The target is a DUF5648 domain-containing protein from Pleurotus ostreatus PC15.

Target sequence: MKFAITLVAAVLSAVTPPPASTQTPPADDCPAASSSVPLLRGFNGITVDHFYTTDASEMSKAVGYGQEPHVAKVFPNAEKGMTIPLLRMFNAQVKDHFYTTSEGERDNAVQKLGYQNEGVTGHIFETQICGSVPLHRLYNPVAKNHFYTTSEPEANNAAASLGYQREGVAGFVLPPQ

Starting minibinder sequence: MAELSKEQVYAEIEYIIMRDGYDPAIKRLEELIEERGGEKYPFLVELLELVREMKREAEKRKQ

Modelled complex:
Amino acid sequence: MKFAITLVAAVLSAVTPPPASTQTPPADDCPAASSSVPLLRGFNGITVDHFYTTDASEMSKAVGYGQEPHVAKVFPNAEKGMTIPLLRMFNAQVKDHFYTTSEGERDNAVQKLGYQNEGVTGHIFETQICGSVPLHRLYNPVAKNHFYTTSEPEANNAAASLGYQREGVAGFVLPPQ
Amino acid sequence: MAELSKEQVYAEIEYIIMRDGYDPAIKRLEELIEERGGEKYPFLVELLELVREMKREAEKRKQ
């Protein structure tokens, strides 16, 4: 016991390299984070519409939209069969952008709900892999507005206080950092 | 110094509402009016009244 006080402290400090014990090996086959880009978010205060794009030129040219802090990073291109398309639709009558990974939801929105197909916004994960976090989807039936965020404070406040209904997880995205 | 964009102010205020609620958004608008002038930017005064109305409507839904 006495030798453990002095020798153990000196031996452990001097002999063992400090493990990089907080480092986790990268998950095999995860896309490089440098291949991801911000999913930009805009808000139109007149139409009450949230608009998401990876294209900064599209965001800056969106008449009536102010840019908010982005909520996610996504991949502009498909990544090794690990990602799926995030589909975008727009309803010009109610002025709502709607995003989903479900081709069935997209087809129903276009065929029956007055949405126009606007293609692929980016590519995201179906499950929580590669350090991804949930992209929450919410809908306000009074404003007829879809809202997406990774921020738990935003999602909680929207649902508790602002008339939004949670619609689950749209998919999994990289954090905004 | 830079001109205020109506769209950017609307987005900033909505962002505050979404994260923090109506009262911090009202406070932020009051600060903007004090700093930049309600006569130069009448939309700030209009937006402040709109957010106050939204707050009153939200409070009625709780009754």

Every structure and outcome described here comes from computational prediction, and no affinity was measured.

The first variant made two substitutions in the binder's first helix, Glu14→Asp and Tyr15→Gln. Glu14 had rested against the target's Phe43 and hydrogen-bonded to its His50, close to the like-charged Glu68, while Tyr15 lay against target Glu68 and Pro69. The variant outperformed the starting design in silico by a wide margin and became the running best. Asp14 kept the hydrogen bond and fitted against Phe43, His50 and Glu68, with the like charge still nearby, and Gln15 retained tyrosine's partners. Elsewhere, binder Glu7 gained contact with target Gly66, binder Tyr10 reached target Asn44 and Gly64, and binder Gln8 lost its contacts. The smaller side chains may have let the helix settle differently, though this pair could not show which mattered.

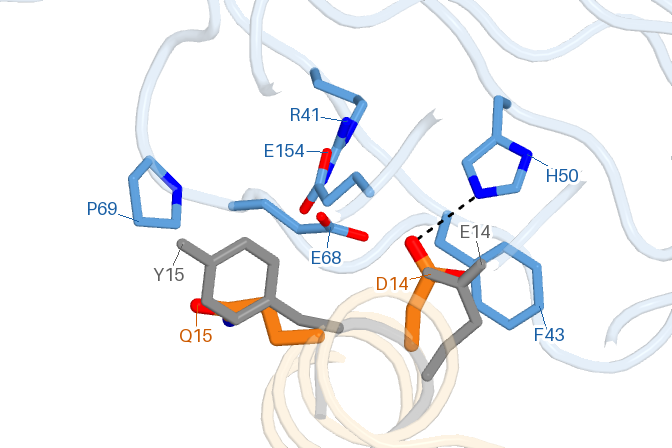
Glu14→Asp and Tyr15→Gln near target Phe43, His50, Glu68 and Pro69, with old side chains gray, new ones orange and target residues blue. In every panel, a dashed line is a polar contact in that particular model; some don't hold up in repeat predictions, and the text doesn't count them.

Next came Glu7→Tyr with Ala11→Phe. Glu7 lay along the target's Gly64, Tyr65 and Gly66, and Ala11 sat against Gly66. This variant underperformed badly in silico, and no reliable binding arrangement emerged. Either new ring might have crowded the target loop.

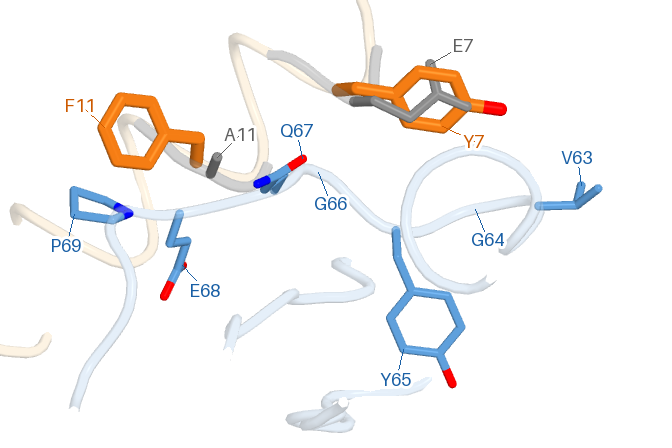
Glu7→Tyr and Ala11→Phe beside the target loop from Val63 to Pro69.

Ala11→Phe was then tried alone, replacing the methyl group that met target Gly66. It too fell far below the running best, without a dependable pose. Glycine lets a neighboring helix come very close, probably leaving no room for a phenyl ring. This substitution was enough to account for the previous result, so the effect of Tyr7 remained unknown.

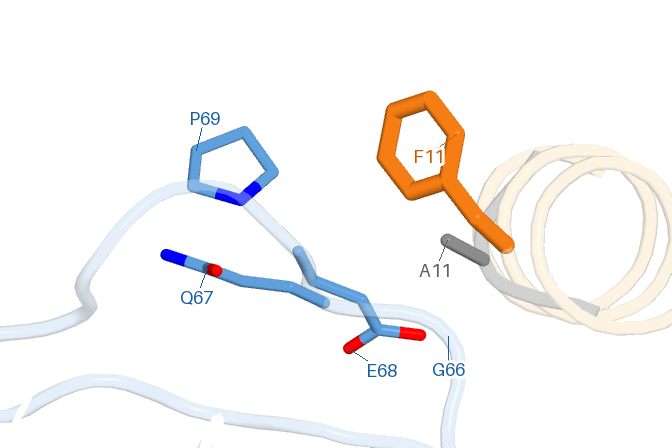
Ala11→Phe beside target Gly66, Gln67, Glu68 and Pro69.

Glu7→Met changed the residue lying along target Gly64, Tyr65 and Gly66. The variant outperformed the running best in silico and took its place, carrying Met7, Asp14 and Gln15 forward. Methionine touched the same residues as glutamate. A flexible, uncharged chain plausibly suited this surface better, since a carboxylate pays a price for shedding water.

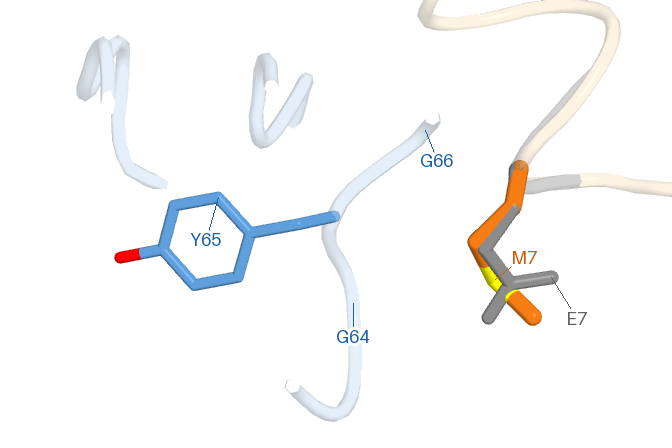
Glu7→Met against target Gly64, Tyr65 and Gly66.

Asp14→Phe was combined with Gln15→Tyr, altering both the hydrogen-bond partner of target His50 and the residue beside target Glu68 and Pro69. The pair underperformed heavily, and its placement was uncertain. Tyr15 had been accommodated in the starting design, which casts more suspicion on Phe14, a bulky side chain unable to make that bond.

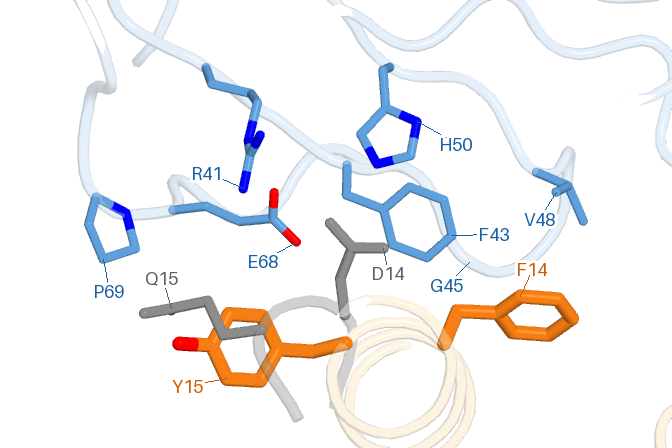
Asp14→Phe and Gln15→Tyr near target Phe43, His50, Glu68 and Pro69.

Another variant paired Tyr10→Phe with Gln15→Lys. Tyr10 covered target Asn44, Gly45 and Gly64, and Gln15 met Glu68 and Pro69. In silico, the result was about level with the running best, which was retained. Phe10 kept tyrosine's contacts and added target Ile46, suggesting that the hydroxyl was dispensable. Lys15 left Pro69 and formed a salt bridge with target Glu154, but also approached the positively charged Arg41, so gains and costs may have cancelled.

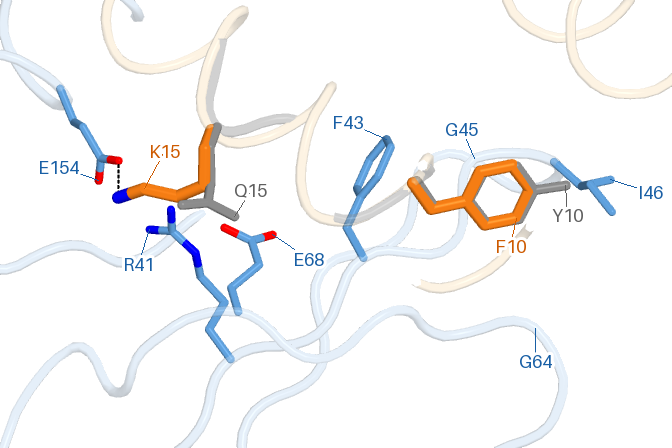
Tyr10→Phe and Gln15→Lys among target Arg41, Gly45, Ile46, Gly64, Glu68 and Glu154.

In the binder's third helix, Met54→Asp replaced a side chain resting on target Val48. The variant underperformed by a large margin and could not be placed with confidence. A short, charged group is likely a poor partner for valine, and it may also have weakened the binder's own helical packing.

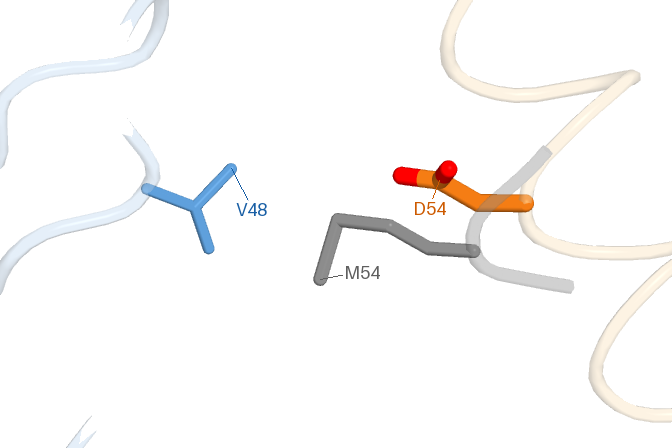
Met54→Asp beside target Val48.

Asp14→Ile and Leu50→Met were tested together. Asp14 was bonded to target His50, and Leu50 leaned on target Val48. This combination fared far worse than the running best in silico, with no trustworthy pose. Isoleucine's branched, nonpolar side chain seemed the more disruptive change, although Met50 was never tested separately.

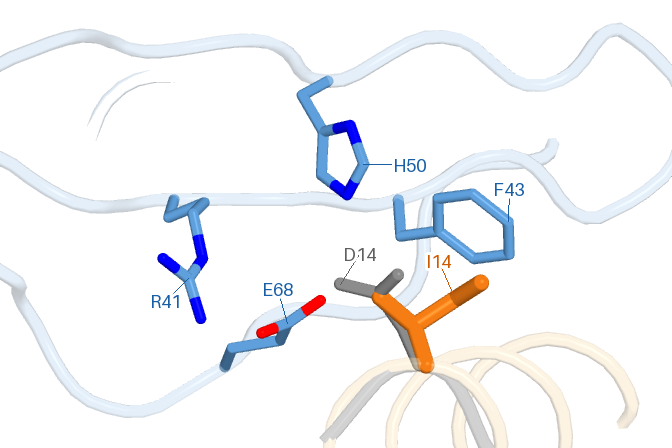
Asp14→Ile near target Arg41, Phe43, His50 and Glu68, with the variant laid onto the earlier design's pose.

Arg19→Met changed a residue that only grazed target Asn157. Performance was essentially unchanged, and Arg19 stayed. Methionine found a contact with target Pro153, but apparently this peripheral patch had little to offer.

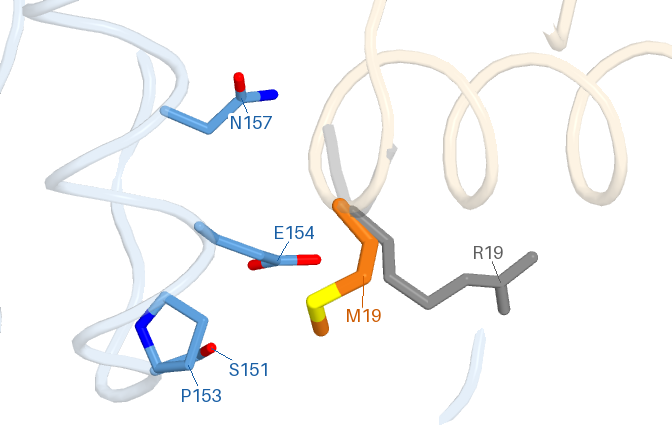
Arg19→Met near target Pro153, Glu154 and Asn157.

Asp14→Tyr put a phenol in place of the carboxylate nestled against target Phe43, His50 and Glu68. It underperformed markedly in silico. The binder adopted a different pose, in which Tyr14 touched Glu68 and hydrogen-bonded to target Glu154, having lost Phe43 and His50. The ring was probably too large for the original site, and the new bond evidently did not compensate.

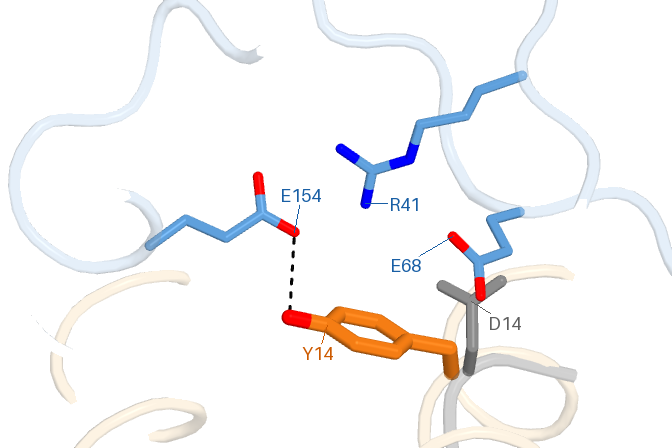
Asp14→Tyr near target Arg41, Glu68 and Glu154, with the old binder laid onto the new pose.

The next variant combined Leu50→Ala and Lys62→Arg. Leu50 contacted target Val48, whereas Lys62 merely brushed target Ala160 and Ser161. It underperformed the running best, though less severely than the preceding variant. Ala50 no longer reached Val48 and only skimmed target Gly45, while Arg62 remained as marginal as lysine. The lost hydrophobic contact was the likelier cause, but the two substitutions were not separated.

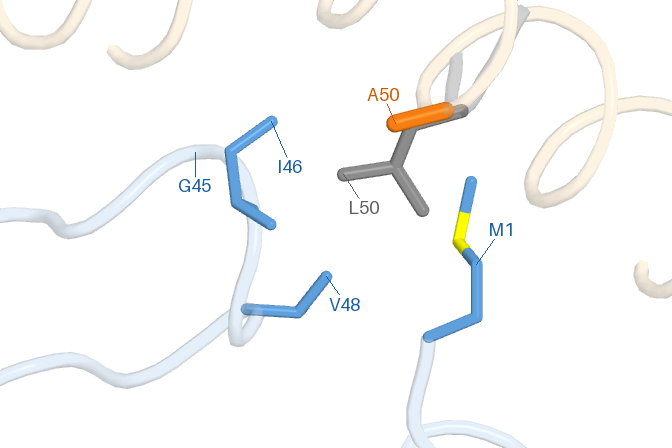
Leu50→Ala near target Gly45, Ile46 and Val48.

Tyr10→Leu exchanged the ring spanning target Asn44, Gly45 and Gly64 for an aliphatic side chain. The variant dropped far behind in silico, and its binding mode was unresolved. Since the variant containing Phe10 had held level, a flat aromatic face may be what this glycine-rich surface needs, with hydrophobicity alone being insufficient.

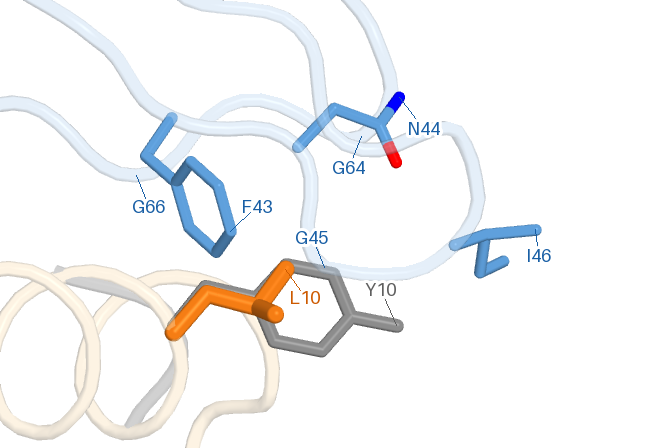
Tyr10→Leu near target Asn44, Gly45 and Gly64, with the variant laid onto the earlier design's pose.

Asp14→Thr offered a small, neutral, polar residue in place of the acid between target His50 and Glu68. It underperformed sharply and yielded no convincing complex. Removing the like charge was therefore no remedy in itself. Threonine's hydroxyl probably could not reproduce the reach and geometry of aspartate's hydrogen bond.

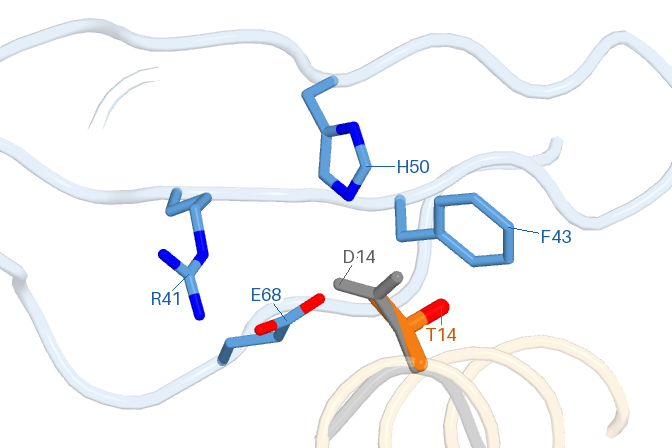
Asp14→Thr near target Phe43, His50 and Glu68, with the variant laid onto the earlier design's pose.

Asp14→Lys came with Met18→Ala. Asp14 engaged target His50, while Met18 sat among target Phe147, Glu154, Leu162 and Tyr164, its backbone hydrogen-bonded to Asn157. The variant underperformed greatly in silico, leaving the pose in doubt. Lysine might have complemented target Glu68, but it is long and cannot accept a hydrogen bond, and alanine would leave the largely hydrophobic pocket underfilled. Either could have been responsible.

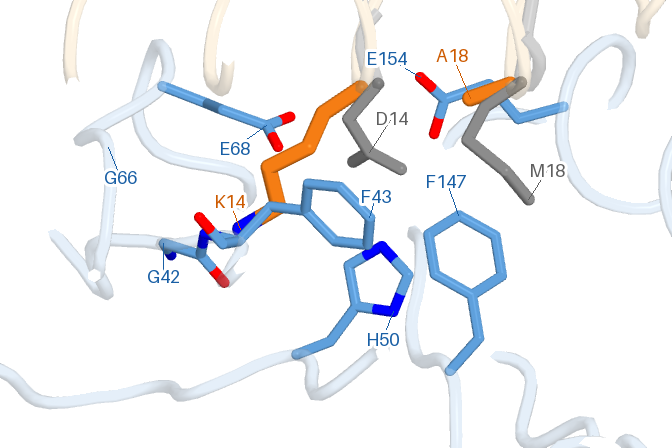
Asp14→Lys and Met18→Ala near target Phe43, His50, Glu68 and Phe147, with the variant laid onto the earlier design's pose.

Gly21→Pro was paired with Glu57→Asp. Gly21, in the loop after the first helix, made glancing contact with target Asn157 and Leu162, and Glu57 lay against target Val142. The pair came out far below the running best, with no well-defined docking. Proline may have distorted a turn that relied on glycine's flexibility, although a cost from Asp57 could not be excluded.

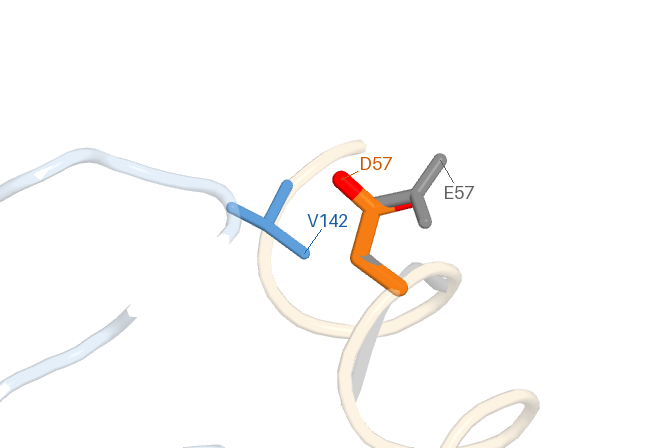
Glu57→Asp beside target Val142, with the variant laid onto the earlier design's pose.

Asp14→Glu restored the starting residue at the site formed by target Phe43, His50 and Glu68, keeping Met7 and Gln15. In silico it underperformed by a wide margin, and no pose could be assigned reliably. With charge unchanged, the extra methylene appeared to matter. Glutamate had reached His50 in the starting design, but the shorter acid seemed to fit much better, pointing to Asp14 as an important part of the first variant's gain.

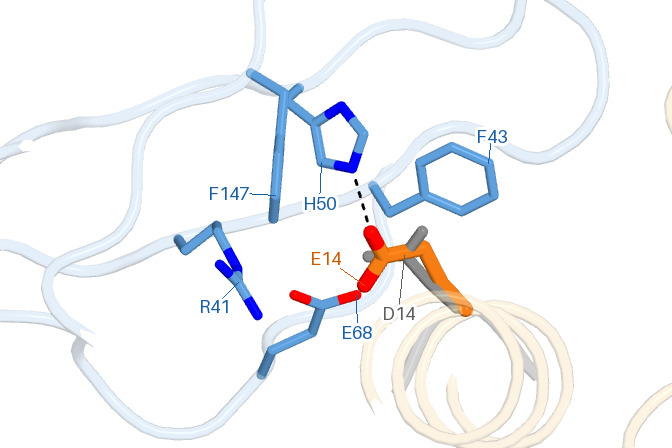
Asp14→Glu near target Arg41, Phe43, His50, Glu68 and Phe147.

Met18→Phe altered the side chain surrounded by target Phe147, Glu154, Leu162 and Tyr164. The variant roughly matched the running best and was not carried forward. Phe18 preserved those contacts and the backbone bond to Asn157, and also reached target His50 and Ala158. The pocket apparently accepted either large hydrophobic residue, and the contacts did not explain why the additions brought no gain.

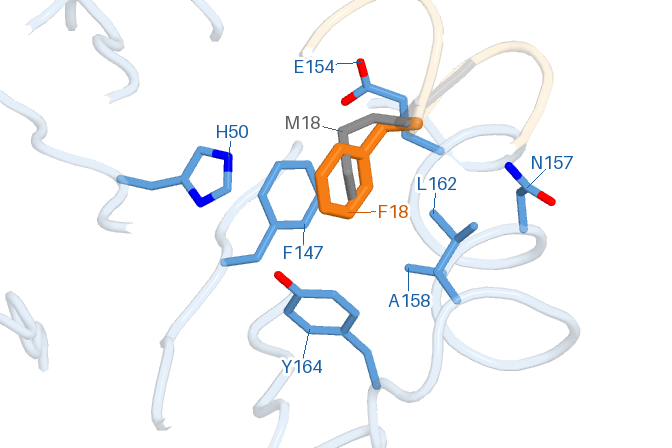
Met18→Phe among target His50, Phe147, Asn157, Ala158, Leu162 and Tyr164.

Glu57→Ser shortened the side chain lying against target Val142. It made no appreciable difference in silico, and Glu57 was kept. Serine scarcely reached the valine, so that contact probably contributed little. This strengthened the suspicion that Pro21 had caused the earlier paired loss.

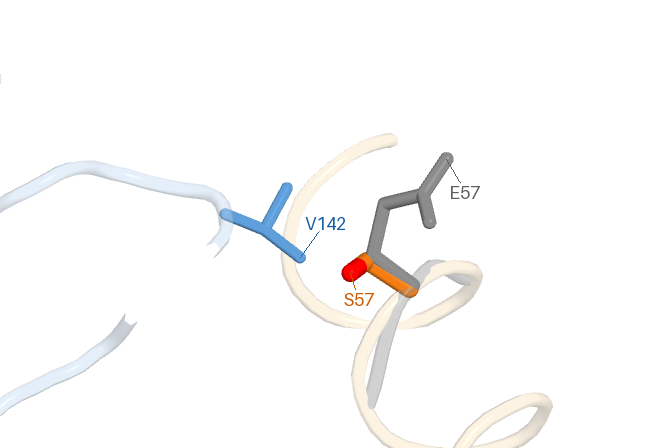
Glu57→Ser beside target Val142.

Tyr10→Glu was combined with Arg19→Pro. Tyr10 covered target Asn44, Gly45 and Gly64, and Arg19 lightly touched target Asn157. The variant underperformed severely and gave no credible pose. Glutamate removed the aromatic face, while proline could have disturbed the end of the helix, where the backbones of binder Ile17 and Met18 bonded to Asn157. Their separate effects were unresolved.

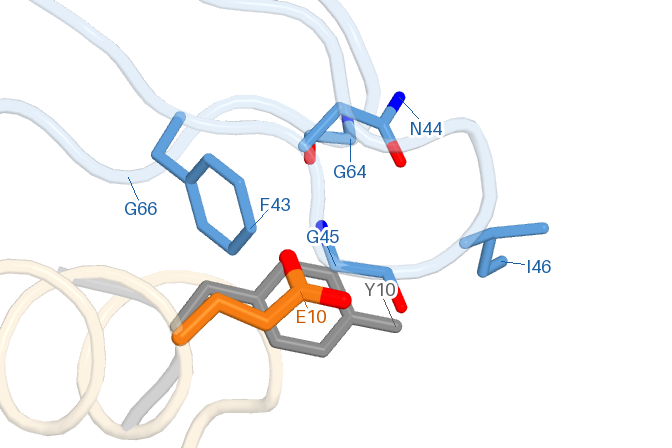
Tyr10→Glu near target Asn44, Gly45 and Gly64, with the variant laid onto the earlier design's pose.

The best design overall carried Glu7→Met, Glu14→Asp and Tyr15→Gln. It far outperformed the starting design in silico, and its interface was predicted with confidence.

Final sequence: MAELSKMQVYAEIDQIIMRDGYDPAIKRLEELIEERGGEKYPFLVELLELVREMKREAEKRKQ

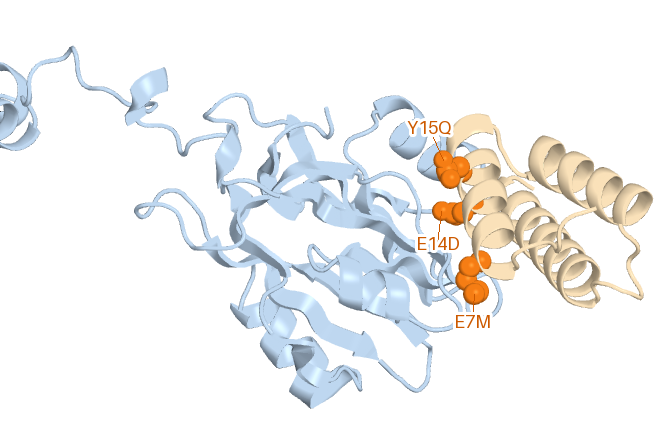
The final complex, with the target pale blue, the binder pale orange and the side chains that differ from the start as orange spheres.

The predictions favor a binder whose first helix fits closely against this target. Binder position 14 was especially selective: aspartate suited target Phe43 and His50 despite the nearby Glu68, and every replacement, alone or paired, did far worse. Along the target's glycine-containing loops, the preferred residues were methionine at binder position 7, an aromatic ring at 10 and a small alanine at 11. Methionine or phenylalanine at 18 filled the pocket formed by target Phe147, Leu162 and Tyr164, beside the backbone bonds to Asn157. On the third helix, the results support keeping sizeable hydrophobic residues at 50 and 54 against target Val48, while binder positions 15, 19 and 57 appeared more permissive. The predictions argue against bulk at 11 or 14, loss of the ring at 10 and an acid at 54, and, on the weaker evidence of paired substitutions, against alanine at 18 or 50 and proline at 19 or 21.